# Antibody variants against an Actinomycetes helix-turn-helix protein

Target, a helix-turn-helix protein or domain from Actinomycetes: MNEQTGRPVLIFDAVAFDAAVKERGYETQADKAGFLGVSRASYSKVTRGLEQPSPKFIAAVLIKLSDPDSPDSLNRFFKAEIR

Starting antibody Fv: VH: EVQLVESGGGLVQPGGSLRLSCAASGFTFRSNVMNWVRQAPGKGLEWVGEIYNNAGTDTTHYAESVKGRFTISRDDSKNSLYLQMNSLKTEDTAVYYCARIYLDYDSSGEGTVVLDPWGQGTTVTVSS VL: DIVMTQTPLSLSVTPGQPASISCKSSQSFNSEDEERVLNWVLQKPGQSPQRLIYEVSKRDSGVPDRFSGSGSGTDFTLKISRVEAEDVGVYYCMQDIETITFGQGTKLEIK

A model of the two together, with the target as the first chain:
Amino acid sequence: MNEQTGRPVLIFDAVAFDAAVKERGYETQADKAGFLGVSRASYSKVTRGLEQPSPKFIAAVLIKLSDPDSPDSLNRFFKAEIR
Amino acid sequence: EVQLVESGGGLVQPGGSLRLSCAASGFTFRSNVMNWVRQAPGKGLEWVGEIYNNAGTDTTHYAESVKGRFTISRDDSKNSLYLQMNSLKTEDTAVYYCARIYLDYDSSGEGTVVLDPWGQGTTVTVSS
Amino acid sequence: DIVMTQTPLSLSVTPGQPASISCKSSQSFNSEDEERVLNWVLQKPGQSPQRLIYEVSKRDSGVPDRFSGSGSGTDFTLKISRVEAEDVGVYYCMQDIETITFGQGTKLEIK
């Protein structure tokens, strides 16, 4: 069994991330993985919900997409769920 | 036990449309990545596309050979995956399989991406 | 897209003899994480495909130890130390770094 039920998890919102980085020229999964400093395979597994985002993954998103005009960056790119 | 059963195949003329279904059981359907893979007669396996949910949004990706003509969707309440095929061409003639992707952990706790199980397939023939 | 190229496309082997199938990728798999998505799949006659080897070299449950996988970077190999009649079918390498791609397949037959 590869899924856990009834546990809080953090889900990476890849659609929101895509919107934030597309105008910067990061369109392929390789570009986006490179932007975050992770492997293409890791990026793909996190976006497909096959793997939880690591603390380093989360930090990379928040640091590189920090926006002083939008203080709730964690909720912009990550969604907490019970699974 | 995990089961996938494809249906909806048949004979259709070029330019026509057909909708395939895949009924799933034995796993939590909504949290899995689902795929369509096809195999033309006497040929190898060809990935068609995938669908998964990301943060409440269904996300799809397609092979270039079918992009713009095929649409993958799913209905989580019915544990069903669909492939809508429009503007069919003779080269779309194939057996179509649905398949699940999941993360399987080995005894050391390392996970690998697995494309398993596969259904039995449903045959689409595009011919005049 | 990552293109997977298999050689040979057909292989006829006397029972008890070894067989070797090569799979070359158009892009290098540059980390263990990327190598972990390299699989081998077997489709026996009249059957749906089934996983044989995962993570380059790990055998799936029930796969005999005469099957072994190896490789890194762009070059990967599946070996069968002693081919048996039940090994007939088409062998595919596949990868899922971003999207799934398969090799062309290698048909194994008994001479």

The site centres on the target's Ser39 to Leu50, a mostly helical stretch that presents basic Arg40, Lys45 and Arg48 to acidic antibody side chains. The light chain covers the Arg40 end. The heavy chain meets Arg48 and the loop residue Leu50, and also reaches Phe12 to Val15.

Antibody residues are labelled heavy-chain or light-chain and numbered sequentially along each chain; residues without a chain label belong to the target. All structures and effects here come from comparing computed models, and none is measured.

## 1. Heavy-chain L103E

Heavy-chain Leu103, in CDR-H3, rests against Leu50. With glutamate in its place, predicted affinity increases, and this candidate becomes the running best.

The glutamate only grazes Arg7, Gly49 and Arg83. Further along the loop, heavy-chain Tyr105 now meets Leu50 and Gln52, and heavy-chain Gly109 forms a backbone-to-backbone hydrogen bond with Gln52. The gain may reflect a resettled loop or an acid's attraction to nearby arginines.

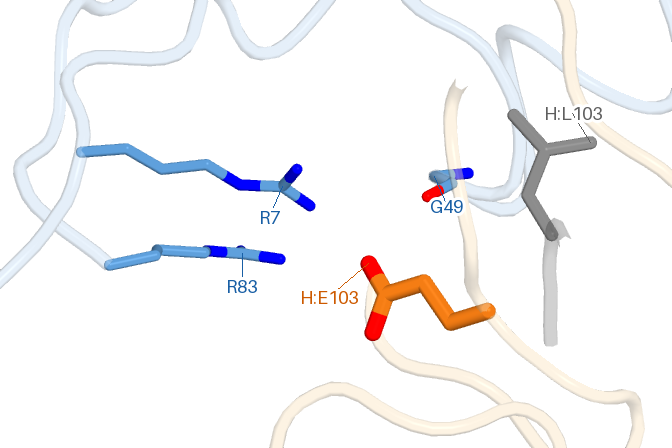
Heavy-chain L103E near Arg7, Gly49 and Arg83 (blue), with the old binder laid onto the new pose, the old side chain gray and the new one orange. Dashes in these pictures mark polar contacts in a single prediction; the discussion ignores those that don't recur across predictions.

## 2. Heavy-chain I101L + light-chain E34D

Heavy-chain Ile101 in CDR-H3 contacts Leu50, while light-chain Glu34 in CDR-L1 forms a salt bridge with Arg40. Computed binding stays about level, so the pair is not kept.

The leucine still meets Leu50, joined by heavy-chain Glu103 and Val113, but the contacts gained by heavy-chain Tyr105 and Gly109 disappear. The shorter acid trades its salt bridge for a hydrogen bond to the Ala41 backbone. These exchanges plausibly cancel.

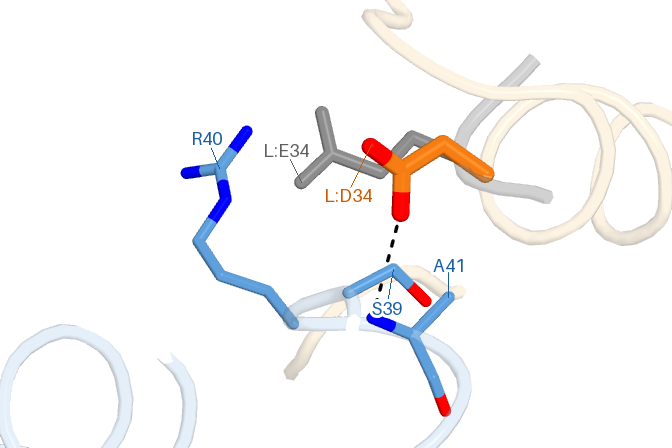
Light-chain E34D with Ser39, Arg40 and Ala41.

## 3. Light-chain V37T

Light-chain Val37, in CDR-L1, makes only marginal contact with Ala41. Threonine is predicted to leave binding much the same, and the running best stands.

Similar in shape but polar, it brushes Ala41 and Lys45. Heavy-chain Tyr105 leaves Leu50 and Gln52 to hydrogen-bond with Arg7, and the heavy-chain Gly109 bond is lost. The mutated position seems peripheral enough to accept either side chain.

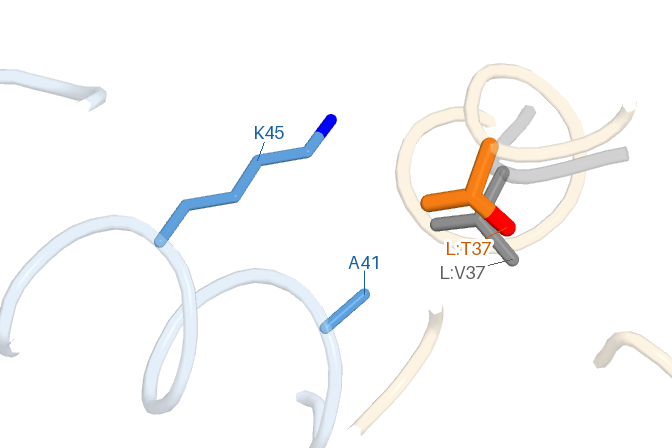
Light-chain V37T beside Ala41 and Lys45.

## 4. Heavy-chain I101L

Here heavy-chain Ile101, which lies against Leu50, changes alone. Predicted affinity is essentially unchanged, and the mutation is not adopted.

The heavy-chain contacts shift as in candidate 2, with leucine still on Leu50. Either of these hydrophobic isomers appears to suit that nonpolar surface.

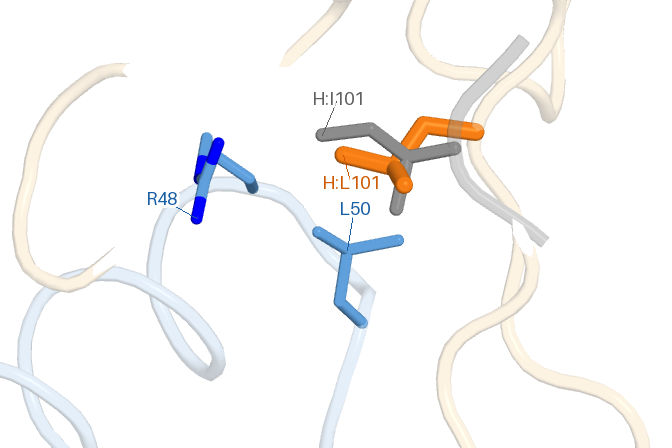
Heavy-chain I101L with Arg48 and Leu50.

## 5. Light-chain E34D

This candidate shortens light-chain Glu34, the salt-bridge partner of Arg40, by one methylene. It is expected to be a weaker binder than the running best and is set aside.

Aspartate retains the bridge and adds a hydrogen bond to the Ala41 backbone, while light-chain Asp33 settles against Ser39. The heavy-chain Gly109 bond to Gln52 goes, but neutral candidates lose it too. The contacts do not explain the decline.

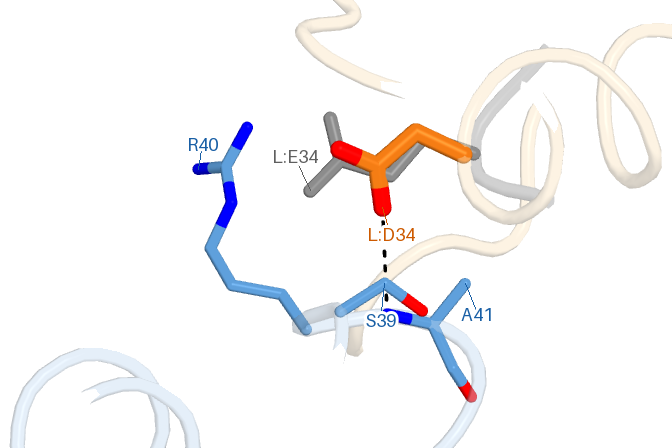
Light-chain E34D near Ser39, Arg40 and Ala41.

## 6. Heavy-chain V33L

Heavy-chain Val33, in CDR-H1, nestles against Arg48 and Leu50. Computed binding goes down with leucine, so valine stays.

Leucine reaches the same residues, but heavy-chain Val113 parts from Lys45 and heavy-chain Gly109 loses its bond to Gln52. Extra bulk may crowd a space that valine already fills.

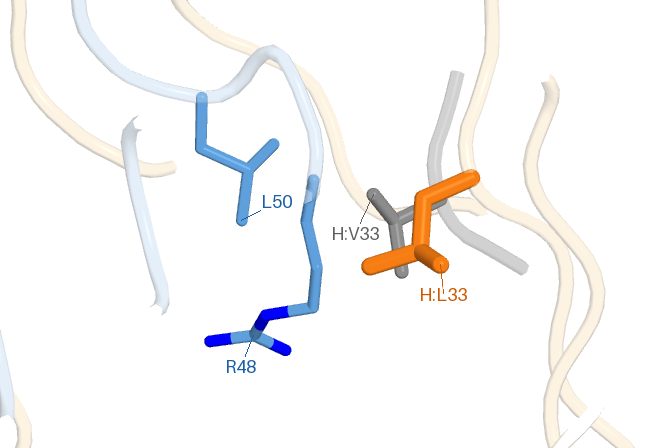
Heavy-chain V33L beside Arg48 and Leu50.

## 7. Light-chain E34D + V37T

Light-chain Glu34 pairs with Arg40, and light-chain Val37 skims Ala41. Changing both leaves predicted affinity about where it is, and the running best holds.

Aspartate bonds to the Ala41 backbone in place of the salt bridge, threonine lightly touches Ala41 and Lys45, and heavy-chain Glu103 meets Leu50. Comparison with candidate 5 suggests that threonine offsets the aspartate's cost, though how is unclear.

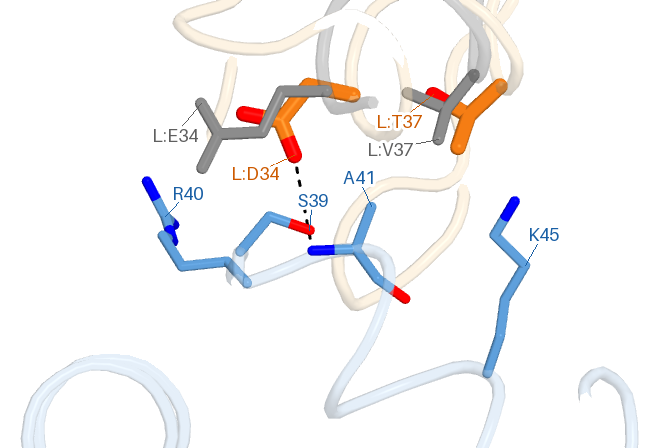
Light-chain E34D + V37T with Ser39, Arg40, Ala41 and Lys45.

## 8. Heavy-chain E50D + Y52Q + G111H

In CDR-H2, heavy-chain Glu50 forms a salt bridge with Arg48, and heavy-chain Tyr52 lies against the same arginine. In CDR-H3, the backbone of heavy-chain Gly111 hydrogen-bonds to Lys45 and Glu51. The combination is predicted to weaken binding greatly and is dropped.

The modelled complex is too uncertain for new contacts to be read. A shorter acid and a missing aromatic ring could loosen the hold on Arg48, and replacing glycine could strain the loop, but no single mutation can be blamed.

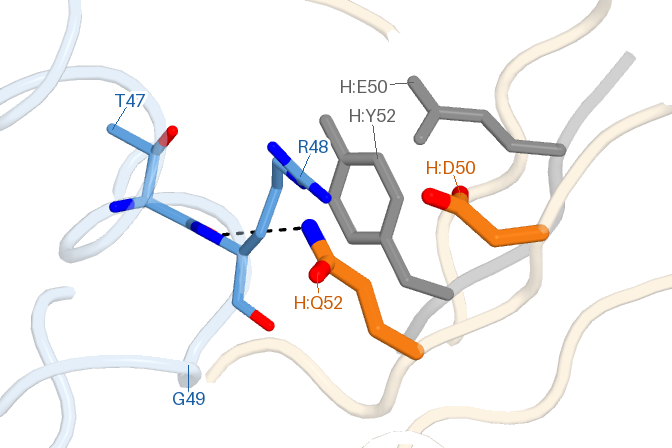
Heavy-chain E50D + Y52Q with Thr47, Arg48 and Gly49.

## 9. Heavy-chain I101L + T112H + light-chain E34D

Heavy-chain Ile101 contacts Leu50, heavy-chain Thr112 in the same loop just reaches it, and light-chain Glu34 pairs with Arg40. Computed binding goes up, and all three mutations enter the running best.

Heavy-chain Leu101 and Val113 cover Leu50, the aspartate bonds to the Ala41 backbone, and the heavy-chain Tyr105 and Gly109 contacts are lost. Only heavy-chain T112H separates this design from the neutral candidate 2, which points to the histidine in this background. It has no persistent target contact, so it may act by shaping CDR-H3.

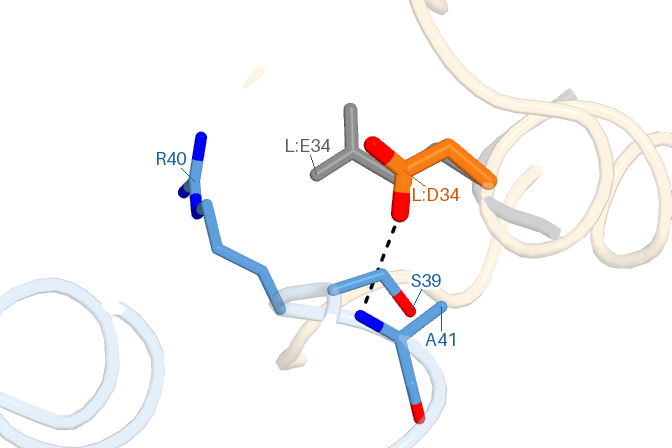
Light-chain E34D alongside Ser39, Arg40 and Ala41.

## 10. Heavy-chain E103R + light-chain V37T

Heavy-chain Glu103 now only grazes Leu50, as light-chain Val37 does Ala41 and Lys45. The candidate is expected to be a stronger binder and becomes the running best.

Arginine hydrogen-bonds to the Leu50 backbone, while threonine stays at the edge of Ala41. Light-chain Ile97 gains contact with Ala41 and loses its backbone bond to Ser44. A long hydrogen-bond donor plausibly suits the target's loop backbone, although neither mutation is tested alone in this background.

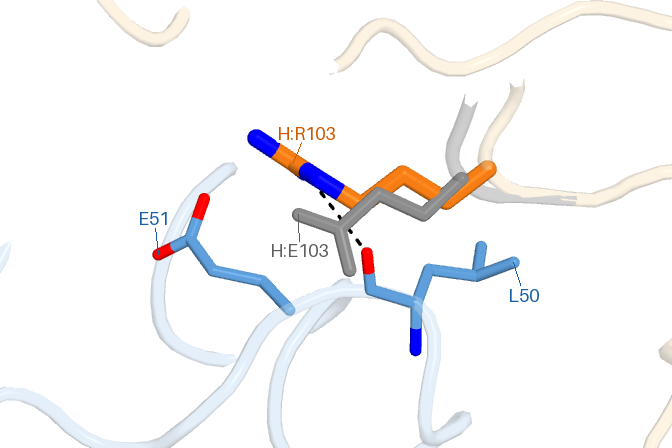
Heavy-chain E103R near Leu50 and Glu51.

## 11. Heavy-chain R103L + light-chain S31L + D34Y

Heavy-chain Arg103 and light-chain Asp34 bond to the backbones of Leu50 and Ala41 respectively, and light-chain Ser31 in CDR-L1 brushes Ser39. Predicted affinity decreases, and none of the mutations is kept.

Heavy-chain Leu103 leans on Leu50 without the hydrogen bond, and neither new light-chain residue holds a steady contact. Light-chain Glu98 also leaves Gln29. New contacts from heavy-chain Tyr105 to Arg7 and light-chain Asp33 to Ala41 apparently fail to replace the lost polar bonds.

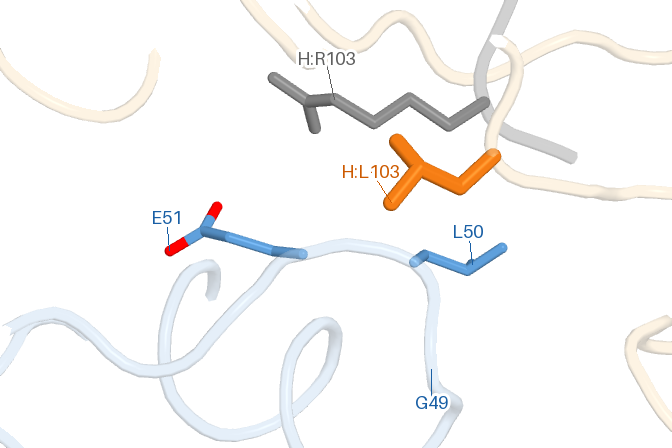
Heavy-chain R103L with Gly49, Leu50 and Glu51.

## 12. Heavy-chain N54S + L101N + R103D

Heavy-chain Asn54, in CDR-H2, hydrogen-bonds to the backbones of Phe12, Ala14 and Thr47, while heavy-chain Leu101 and Arg103 engage Leu50. Computed binding goes down sharply, leaving the running best in place.

Serine makes no lasting contact, and nearby heavy-chain Ala55 and Thr57 no longer rest on Asp13, Lys79 and Val15. The new asparagine sets a polar group against Leu50, which the aspartate hardly reaches. Contacts gained at Thr47 and Lys45 do not compensate. Losing the CDR-H2 anchor is a likely cause, but all three mutations may contribute.

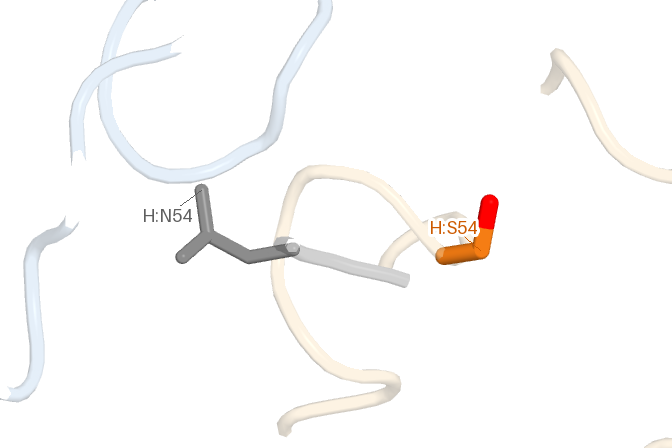
Heavy-chain N54S, with the old binder laid onto the new pose and no target residue near enough to draw.

## 13. Heavy-chain S31E + R103H + light-chain I97F

Heavy-chain Ser31 in CDR-H1 skims Arg83, heavy-chain Arg103 bonds to the Leu50 backbone, and light-chain Ile97 in CDR-L3 sits against Arg40 and Ala41. This candidate is expected to be a much weaker binder and is discarded.

Yet glutamate gains a salt bridge with Arg83, histidine keeps the backbone bond, and phenylalanine touches the same residues as isoleucine. The bulkier ring might fit poorly, but the contacts leave the drop unexplained.

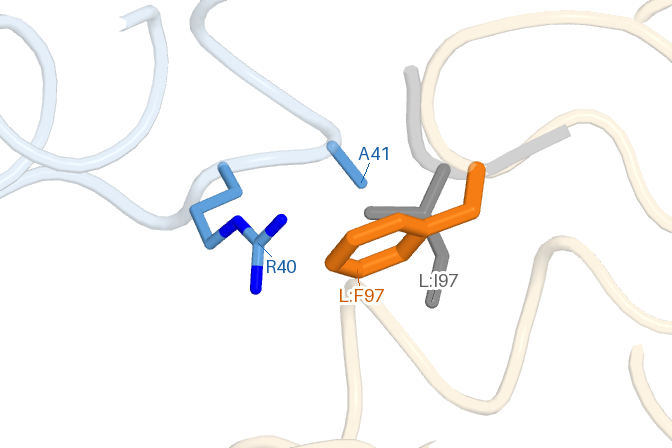
Light-chain I97F beside Arg40 and Ala41.

## 14. Heavy-chain S31Q + light-chain D96M

Heavy-chain Ser31 lies at the fringe of Arg83, and light-chain Asp96 in CDR-L3 forms a salt bridge with Arg48. Predicted affinity holds roughly steady, and the pair is not carried forward.

Glutamine rests against Arg83, while methionine finds no stable partner. Arg48 instead hydrogen-bonds to heavy-chain His61 and the backbone of light-chain Glu98, which may make up for the lost bridge. Light-chain Ile97 swaps its Ala41 contact for a backbone bond to Ser44.

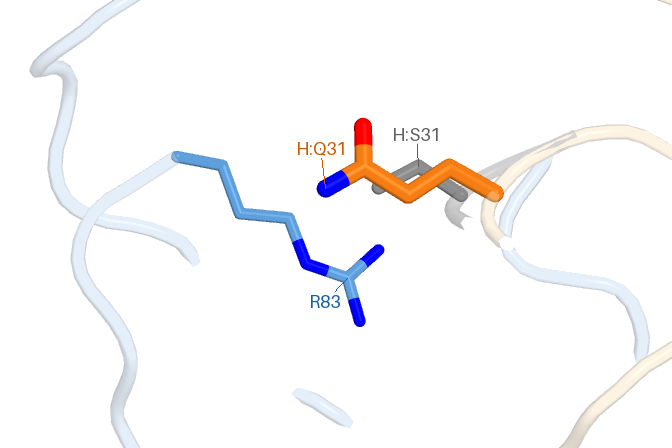
Heavy-chain S31Q with Arg83.

## 15. Light-chain Q27D + E98T

Light-chain Gln27 in CDR-L1 grazes Arg40, while light-chain Glu98 in CDR-L3 touches Gln29 and forms a salt bridge with Arg40. Computed binding is about the same, so the running best remains.

The new aspartate has no steady contact. Threonine stays against Gln29 and bonds to Ser44 through its backbone. Light-chain Asp34 takes over the Arg40 bridge, probably cushioning the change.

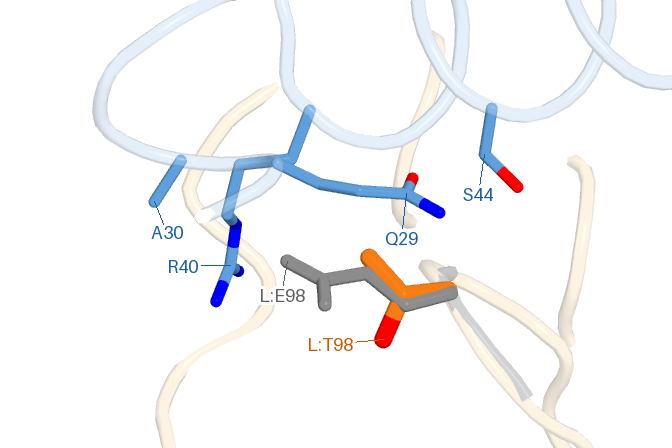
Light-chain E98T with Gln29, Ala30, Arg40 and Ser44.

## The final design

Candidate 10 is the best overall and is expected to be a far stronger binder than the start. It carries heavy-chain I101L + L103R + T112H and light-chain E34D + V37T, and its interface is modelled with confidence.

Final sequence: VH: EVQLVESGGGLVQPGGSLRLSCAASGFTFRSNVMNWVRQAPGKGLEWVGEIYNNAGTDTTHYAESVKGRFTISRDDSKNSLYLQMNSLKTEDTAVYYCARLYRDYDSSGEGHVVLDPWGQGTTVTVSS VL: DIVMTQTPLSLSVTPGQPASISCKSSQSFNSEDDERTLNWVLQKPGQSPQRLIYEVSKRDSGVPDRFSGSGSGTDFTLKISRVEAEDVGVYYCMQDIETITFGQGTKLEIK

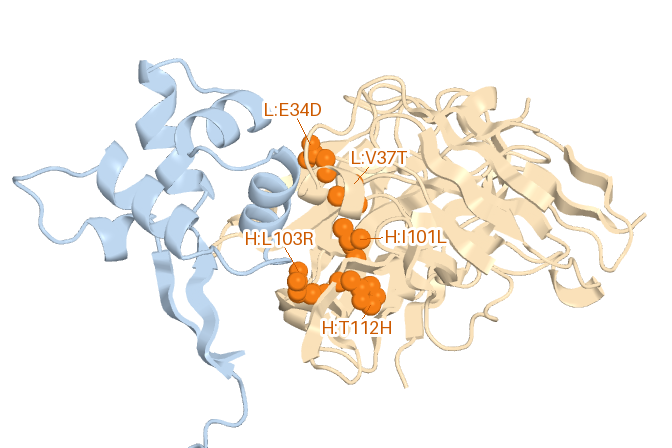
The final complex, with the target pale blue, the binder pale orange and side chains that differ from the start as orange spheres.

## What this target wants

Around Leu50, the predictions favor aliphatic side chains: heavy-chain Val33, Val113 and Leu101, where isoleucine performs similarly. The favored CDR-H3 also has heavy-chain Arg103 bonding to the target backbone and heavy-chain His112, whose benefit seems indirect.

At Arg48, they favor retaining an acid and an aromatic ring, heavy-chain Glu50 and Tyr52, with the amide of heavy-chain Asn54 anchoring the nearby target backbone. At Arg40 and Ala41, they favor aliphatic light-chain Ile97 with an acid close by, which light-chain position 34 or 98 can supply. The light-chain Asp96 bridge appears replaceable when Arg48 finds other partners.

The predictions argue against enlarging heavy-chain Val33 to leucine or making light-chain E34D alone. The largest predicted losses accompany combinations that alter heavy-chain Glu50, Tyr52 and Gly111, strip heavy-chain Asn54 while changing the partners of Leu50, or include light-chain Phe97. Those warnings apply to the combinations, since none isolates a single cause.